# Designing a minibinder for a MmcQ/YjbR family protein

The target is a MmcQ/YjbR family DNA-binding protein from Paenibacillaceae.

Target sequence: MKAADSPAQTWIAYCLNKKGAALVYPFGADIPVVSVGGKMFASFKDSFMNVKCDPHKAAELREQYAEVTPGYYMNKRHWNSIDLTGRLTKEEVAAWIDHSYELIFQSLKKDVREAIRSL

Starting binder sequence: MEDMIERMFGRYLGRISPRIYRLIERAFDNGALALLELYRRALENPEKREEVRREAAEYGLAEEFFEALEEER

This is the structural model for those sequences.
């Protein structure tokens, strides 16, 4: 297996650069999950990434991008599935990861948020 | 493609109430990984449910789930 060439590996590394991010495998070794404060903000399976999204924005993205579909096996209003092998720019994917991170971060208890900000 | 709820809870989905299922869905929606693991442990080990419940209560978690499990007995 090529260690650095998969789109998922690239984006897992991007996720892990966020403050408080941790790589975990609660659904099995083939589904890497990145969490912050114990809550998932991204998961990866095959060429797909799942991220949380504001429900109005999620609907807009699905209309704009063929690579964006309702979160498979998750709450479809709040999670999008992103095909990382498509024609998305790196800036688009990064922005959607950032959005998910922020949504999950803001859902954490205040003391957990303050601890993460101190890192 | 694989359903993550089925992957983690598939052995139990035909044997839990709709109320329990909705609690699991809500935990997934919130990305609440510790809560999901507590749910899985409680379902996998019925004989250890009180121990898991006490552990969850220490963190202020999951009481609604355990109340639902008691109502199903």
């Amino acid at each position: 297996m090529k260690a650095a060439d998969s789109p998922a590996q690239t984006w897992i590394a991007y996720c892990l650069n966020k403050k408080g991010a941790a790589l975990v495998y609660p659904f099995g070794a083939d589904i890497p999950v990145v969490s912050v404060g114990g809550k998932m903000f991204a998961s990866f399976k095959d060429s797909f990434m799942n991220v949380k999204c504001d429900p109005h924005k999620a609907a807009e993205l699905r209309e704009q991008y063929a690579e964006v579909t309702p979160g498979y096996y998750m709450n479809k209003r709040h999670w999008n599935s992103i095909d990382l092998t498509g024609r998305l720019t790196k800036e688009e994917v990064a922005a959607w990861i950032d959005h998910s991170y922020e949504l999950i971060f803001q859902s954490l208890k205040k003391d957990v948020r303050e601890a993460i900000r101190s890192l | 493609m694989e359903d993550m709820i089925e992957r983690m809870f598939g052995r139990y989905l035909g044997r839990i109430s709709p109320r329990i299922y909705r609690l699991i869905e809500r935990a997934f929606d919130n990305g609440a990984l510790a809560l999901l693991e507590l749910y899985r442990r409680a379902l996998e080990n019925p004989e250890k449910r009180e121990e898991v419940r006490r552990e969850a209560a220490e963190y202020g978690l999951a009481e609604e789930f355990f109340e639902a499990l008691e109502e199903e007995r």

All structures and binding effects here are computed estimates that only experiments could confirm.

## The binder's first two helices and the turn beyond

Does D3Y/G31M make the starting binder stickier to the target? No, it is predicted to be far less sticky. Originally, binder D3 rests against target Y73, and G31 forms a backbone hydrogen bond with target M40. The mutant cannot be reliably placed on the target, so neither substitution can be singled out. The starting design remains the parent sequence, meaning the best so far.

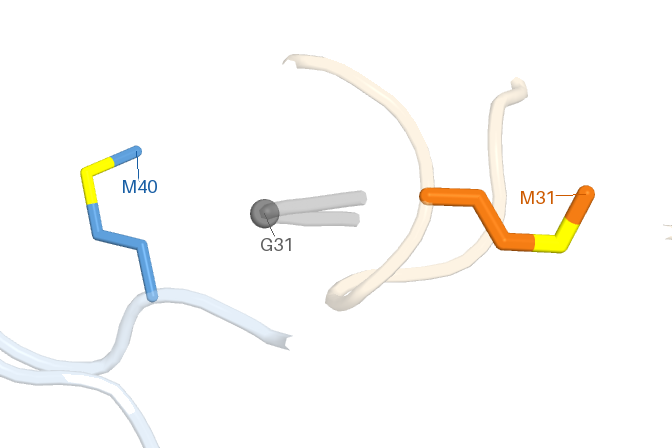
G31M near target M40, with the mutant overlaid on the earlier pose, the old side chain in gray, the new in orange and the target in blue. These views use one predicted model apiece and draw its polar contacts as dashes; the text counts only contacts that most of the models share.

Does D3I/F28L reduce affinity? No, predicted affinity rises greatly. Position 3 trades target Y73 for K45, whose long hydrocarbon stem may suit isoleucine. In helix 2, L28 touches target F27 as the phenylalanine did, and binder L33 now reaches that ring too. Both substitutions enter the parent sequence, with the credit undivided.

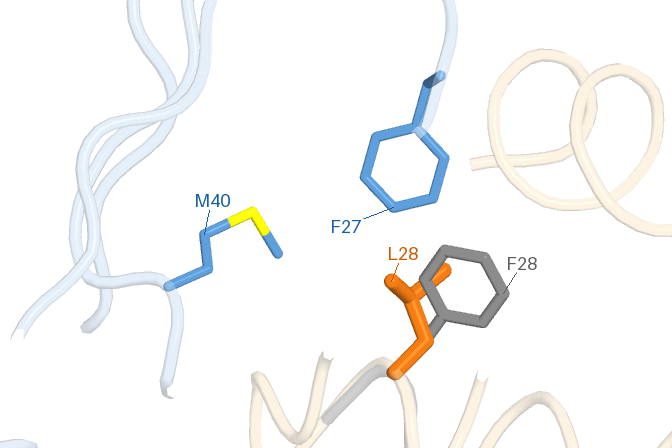
F28L beside target F27 and M40.

## The approach to helix 3

Assuming L33M/A34L were built, would it beat the parent sequence? Probably not; it should fall far short. Binder M33 keeps leucine's contacts with target P26, F27 and M40 and its backbone hydrogen bond to G38, while L34 meets G38 more fully than alanine did. These contacts do not explain the loss.

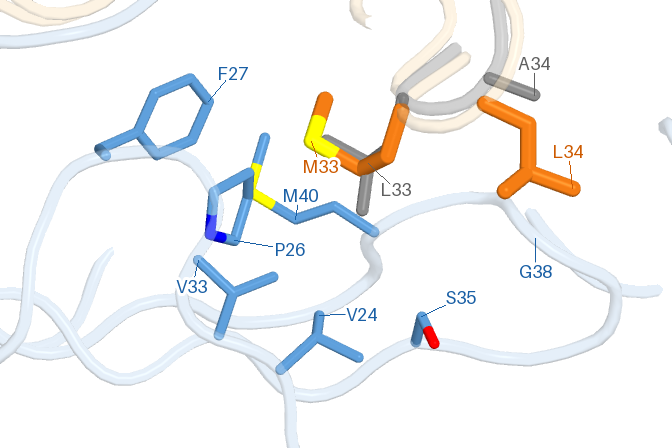
L33M/A34L near target P26, F27, G38 and M40.

Imagine a binder differing from the parent sequence only by A32D/L61D. How would its affinity compare? It is predicted to be higher. Binder A32 only grazes target G38 and K39, whereas D32 settles against K39. A negative charge beside lysine may help, although no salt bridge appears. Position 61 has no lasting target contact either way, but could act indirectly. Both substitutions are carried forward.

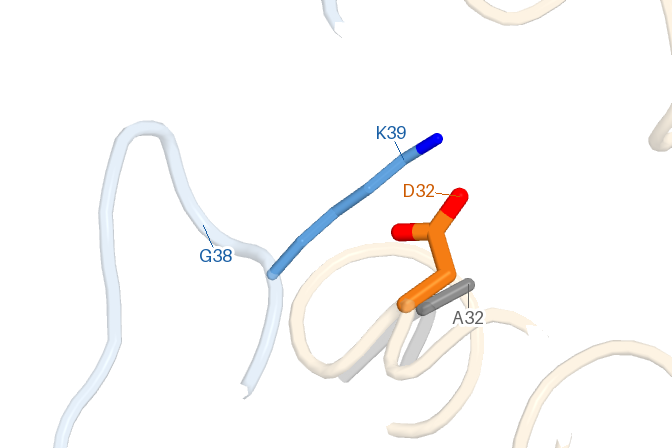
A32D beside target G38 and K39.

What does E2I/L33M do to affinity? It reduces it, by prediction. Binder E2 skims target Y72 and Y73, while I2 lies against M74. M33 again keeps leucine's contacts. Since both L33M mutants lose ground, branched leucine may fit this hydrophobic patch better than flexible methionine, though the substitution is never tested alone.

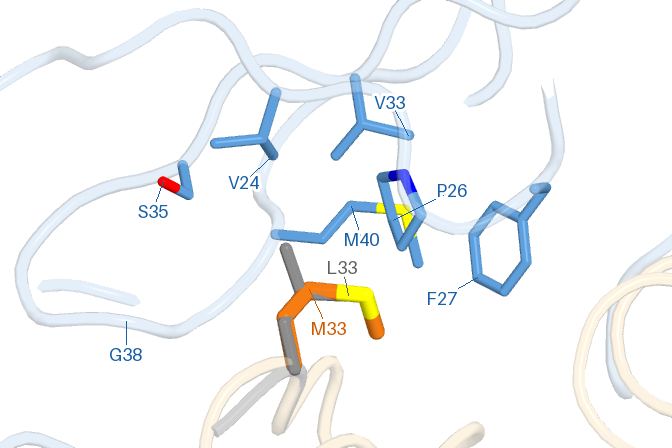
L33M among target P26, F27, G38 and M40.

## The N-terminus and binder positions 29 to 32

Does M1F/M8I make the binder stickier? No, the model makes it less sticky. Position 1 has no persistent target contact as either residue, and position 8 touches target F27 in both. The contacts leave the cause open, though isoleucine is generally less comfortable in a helix than methionine.

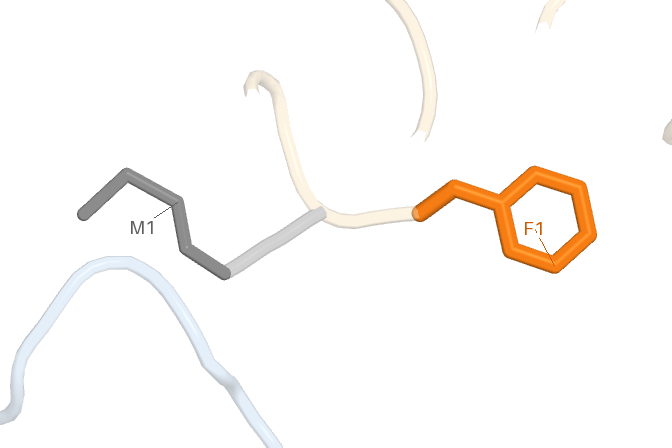
M1F, with the old binder overlaid on the new pose and no target residue close enough to draw.

Does D29E/G31V reduce affinity? Yes, computed affinity falls. Binder D29, in helix 2, hydrogen-bonds to target H78 and W79. The longer glutamate gives up those bonds for one to N75. V31 keeps the backbone bond to target M40 and adds contact with M40 and W79, yet the extra contact brings no net benefit.

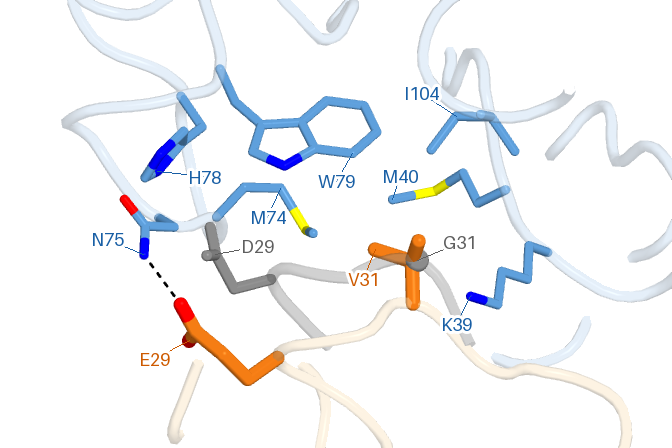
D29E/G31V near target M40, N75, H78 and W79.

Would M1N/G31V, if built, beat the parent sequence? Probably not; it is expected to fall far short. The previously unengaged position 1 gains a backbone bond to target Y73, and V31 presses against W79 while still bonding to M40. However, the binder shifts, and its D29 loses the hydrogen bonds to H78 and W79. Every mutant replacing G31 fares worse, suggesting that this loop has little room for a side chain.

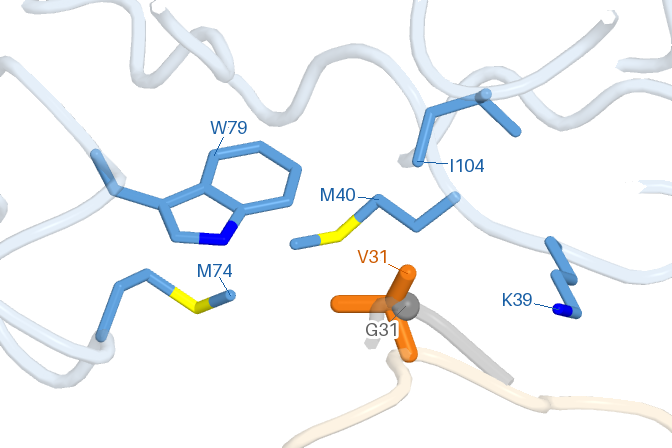
G31V near target M40 and W79.

Imagine changing the parent sequence only by I3D/D32E. How would affinity compare? The prediction is lower affinity. Binder I3, which lies against target Y72 in the current parent sequence, reverts to an aspartate that merely brushes Y73. E32 stays against target K39 and adds a salt bridge. Lost hydrophobic contact may outweigh that bridge, or the longer acid may fit less well.

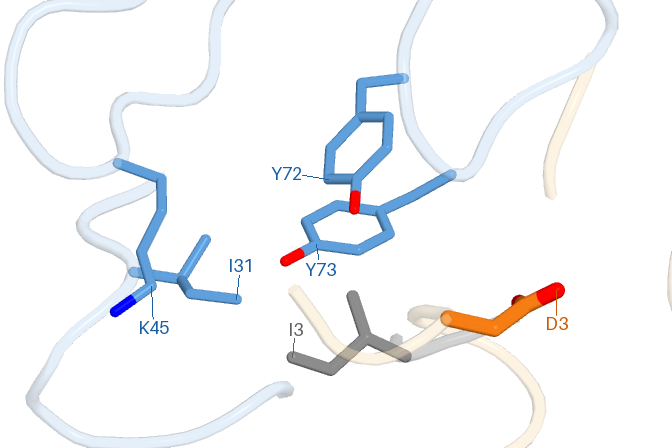
I3D near target K45, Y72 and Y73.

## Helix 4 and the end of helix 2

What does M1L/E58H do to affinity? It leaves predicted affinity about where it was. Position 1 still has no regular partner. In helix 4, binder position 58 hydrogen-bonds to target K109 through its backbone, which histidine can do as well as glutamate. The parent sequence stays.

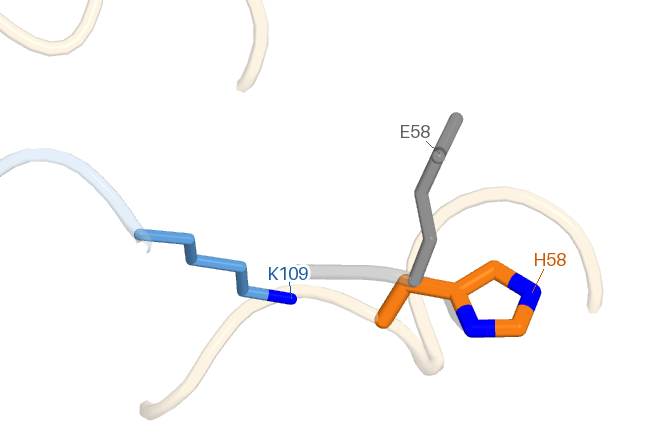
E58H beside target K109.

Does E2F/L28K make the binder stickier? No, it is modelled as less sticky. F2 loses glutamate's faint contact with target Y72 and Y73. Binder L28, now only skimming target F27, M40 and Y73, becomes a lysine that bonds to the backbone of Y73. Neighboring D29 swaps its side-chain bonds to target H78 and W79 for one to the N75 backbone, possibly a poor trade.

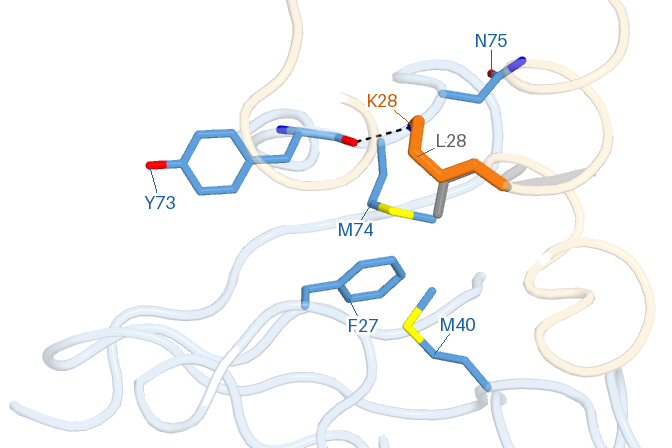
L28K near target F27, M40 and Y73.

Does D29H/E58L reduce affinity? Yes, it seems to in the model. L58 preserves the backbone bond to target K109. H29 keeps its backbone bond to target W79 and leans on N75, but loses aspartate's side-chain bonds to H78 and W79. That loss is the likelier cause, since a bulky ring is a poor mimic of a small carboxylate.

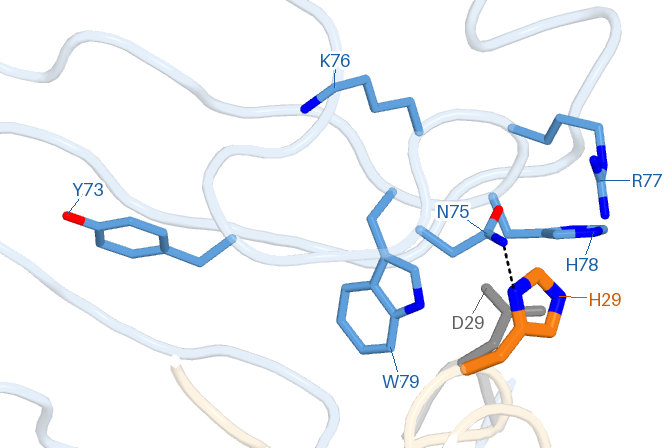
D29H near target N75, H78 and W79.

Would M1W/D29N beat the parent sequence if it were made? Probably not; the prediction puts it far behind. Unlike M1, W1 engages the target, with backbone bonds to Y72 and Y73 and contact with Y73, M74 and N75. N29 bonds through its backbone to target K52 and W79 but lacks aspartate's side-chain bonds. Asparagine is similar in size, so charge may matter, although tryptophan could also contribute to the loss.

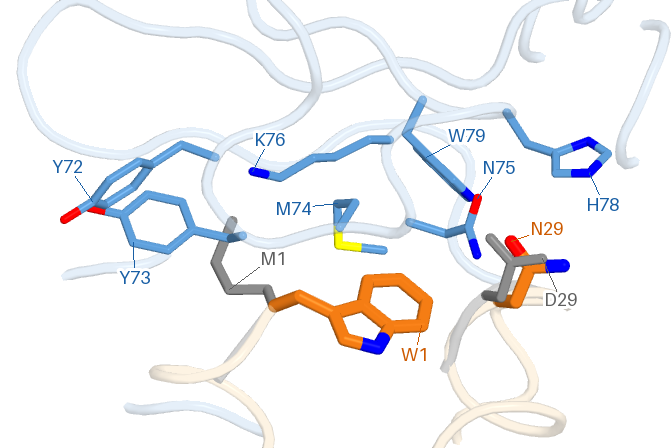
M1W/D29N near target Y72, Y73, N75, H78 and W79.

## Binder contacts around target F27 and G38

Imagine a version differing only by E2I/M4Y. How would its affinity compare? It is expected to be roughly unchanged. I2 meets target Y73 more fully than glutamate did. Binder M4 touches target F27 and M40, while Y4 keeps F27, exchanges M40 for I31 and S43, and hydrogen-bonds to S43 and N50. The additional bonds bring no overall gain, and the parent sequence stands.

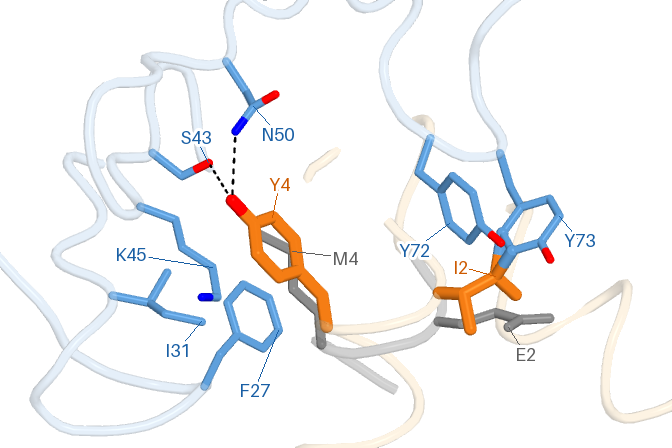
E2I/M4Y near target F27, I31, S43, N50 and Y73.

What does M4V/D32S do to affinity? It lowers the computed affinity. The shorter V4 still reaches target F27 but no longer M40. Uncharged S32 only brushes G38 and K39, where aspartate rested against the lysine. Binder L33 also loses target F27. Thinner contact at either site could be responsible.

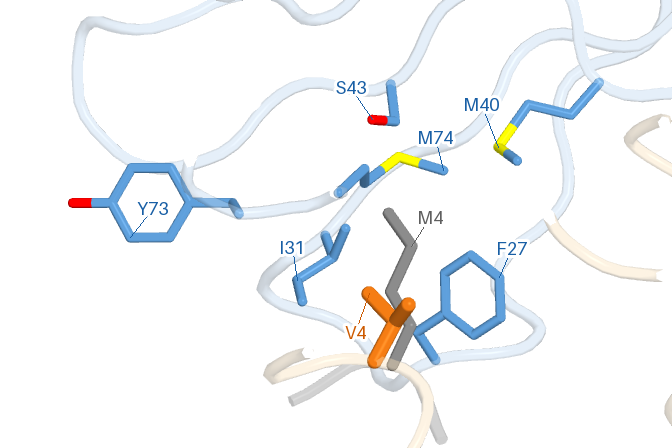
M4V near target F27 and M40.

Does D29E/A34L make the binder stickier? No, it is predicted to be about equally sticky, so neither substitution is kept. E29 again trades the side-chain bonds to target H78 and W79 for N75, this time retaining the backbone bond to W79. L34 turns a glancing touch on target G38 into firm contact and a backbone bond. A gain at 34 may offset a loss at 29, or both may matter little.

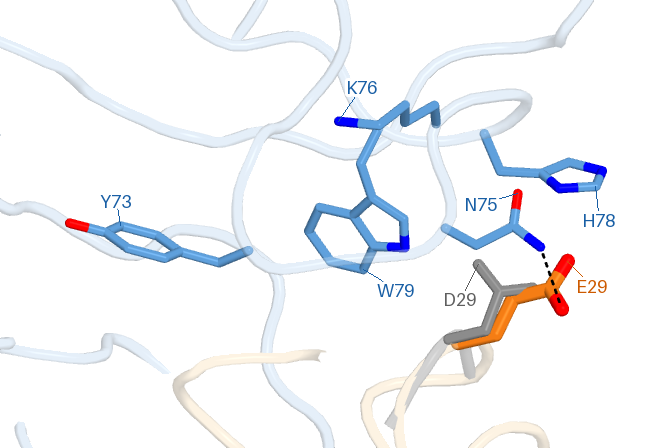
D29E near target N75, H78 and W79.

Does A34V reduce affinity? No, predicted affinity increases. At the start of helix 3, alanine scarcely reaches target G38, whereas valine sits against it. Glycine leaves its backbone exposed, and a slightly larger hydrophobic group plausibly covers it better. This lone substitution earns the credit and is kept.

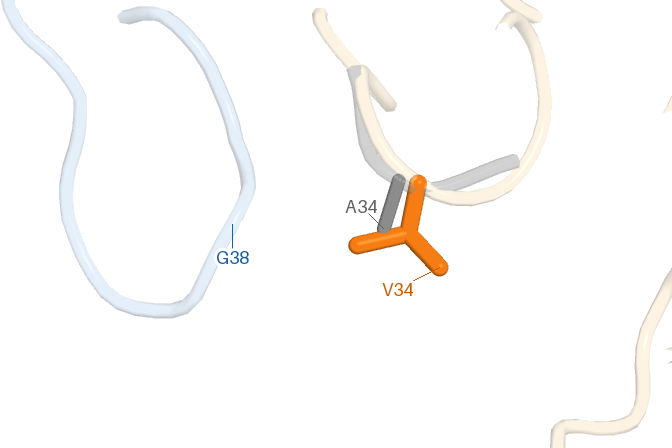
A34V beside target G38.

## What this target wants from a binder

The best design carries D3I/F28L/A32D/A34V/L61D. It is predicted to bind far better than the starting binder, with a confidently modelled interface.

Final binder sequence: MEIMIERMFGRYLGRISPRIYRLIERALDNGDLVLLELYRRALENPEKREEVRREAAEYGDAEEFFEALEEER

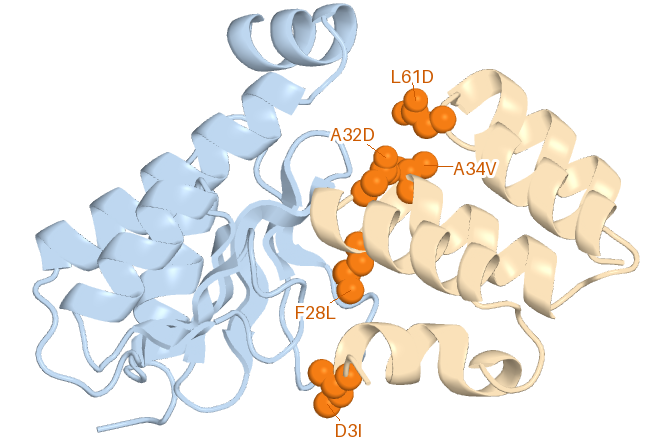
The final complex, with the target in pale blue, the binder in pale orange and side chains that differ from the start as orange spheres.

The predictions favor hydrophobic cover for target F27 and its surroundings, supplied by binder M4, M8 and L33. Leucine is preferred at 33, and position 4 appears to tolerate tyrosine. Binder R7, never varied, adds a hydrogen bond to the F27 backbone and a salt bridge to target D30. Aliphatic residues are favored as a pair at 3 and 28, where they finally meet target K45 and Y73, and M74, respectively.

In the stretch from 29 to 34, the predictions favor aspartate at 29 for target H78 and W79, glycine at 31 against the M40 backbone, aspartate at 32 beside K39, and valine at 34 over G38. The clearest single lesson is that valine, since the other preferences are inferred from paired substitutions.

They weigh against a side chain at 31, methionine at 33, lysine at 28, and histidine or asparagine at 29. Extra contacts at the binder's N-terminus are no reliable route to higher predicted affinity, particularly when the bonds around position 29 are lost.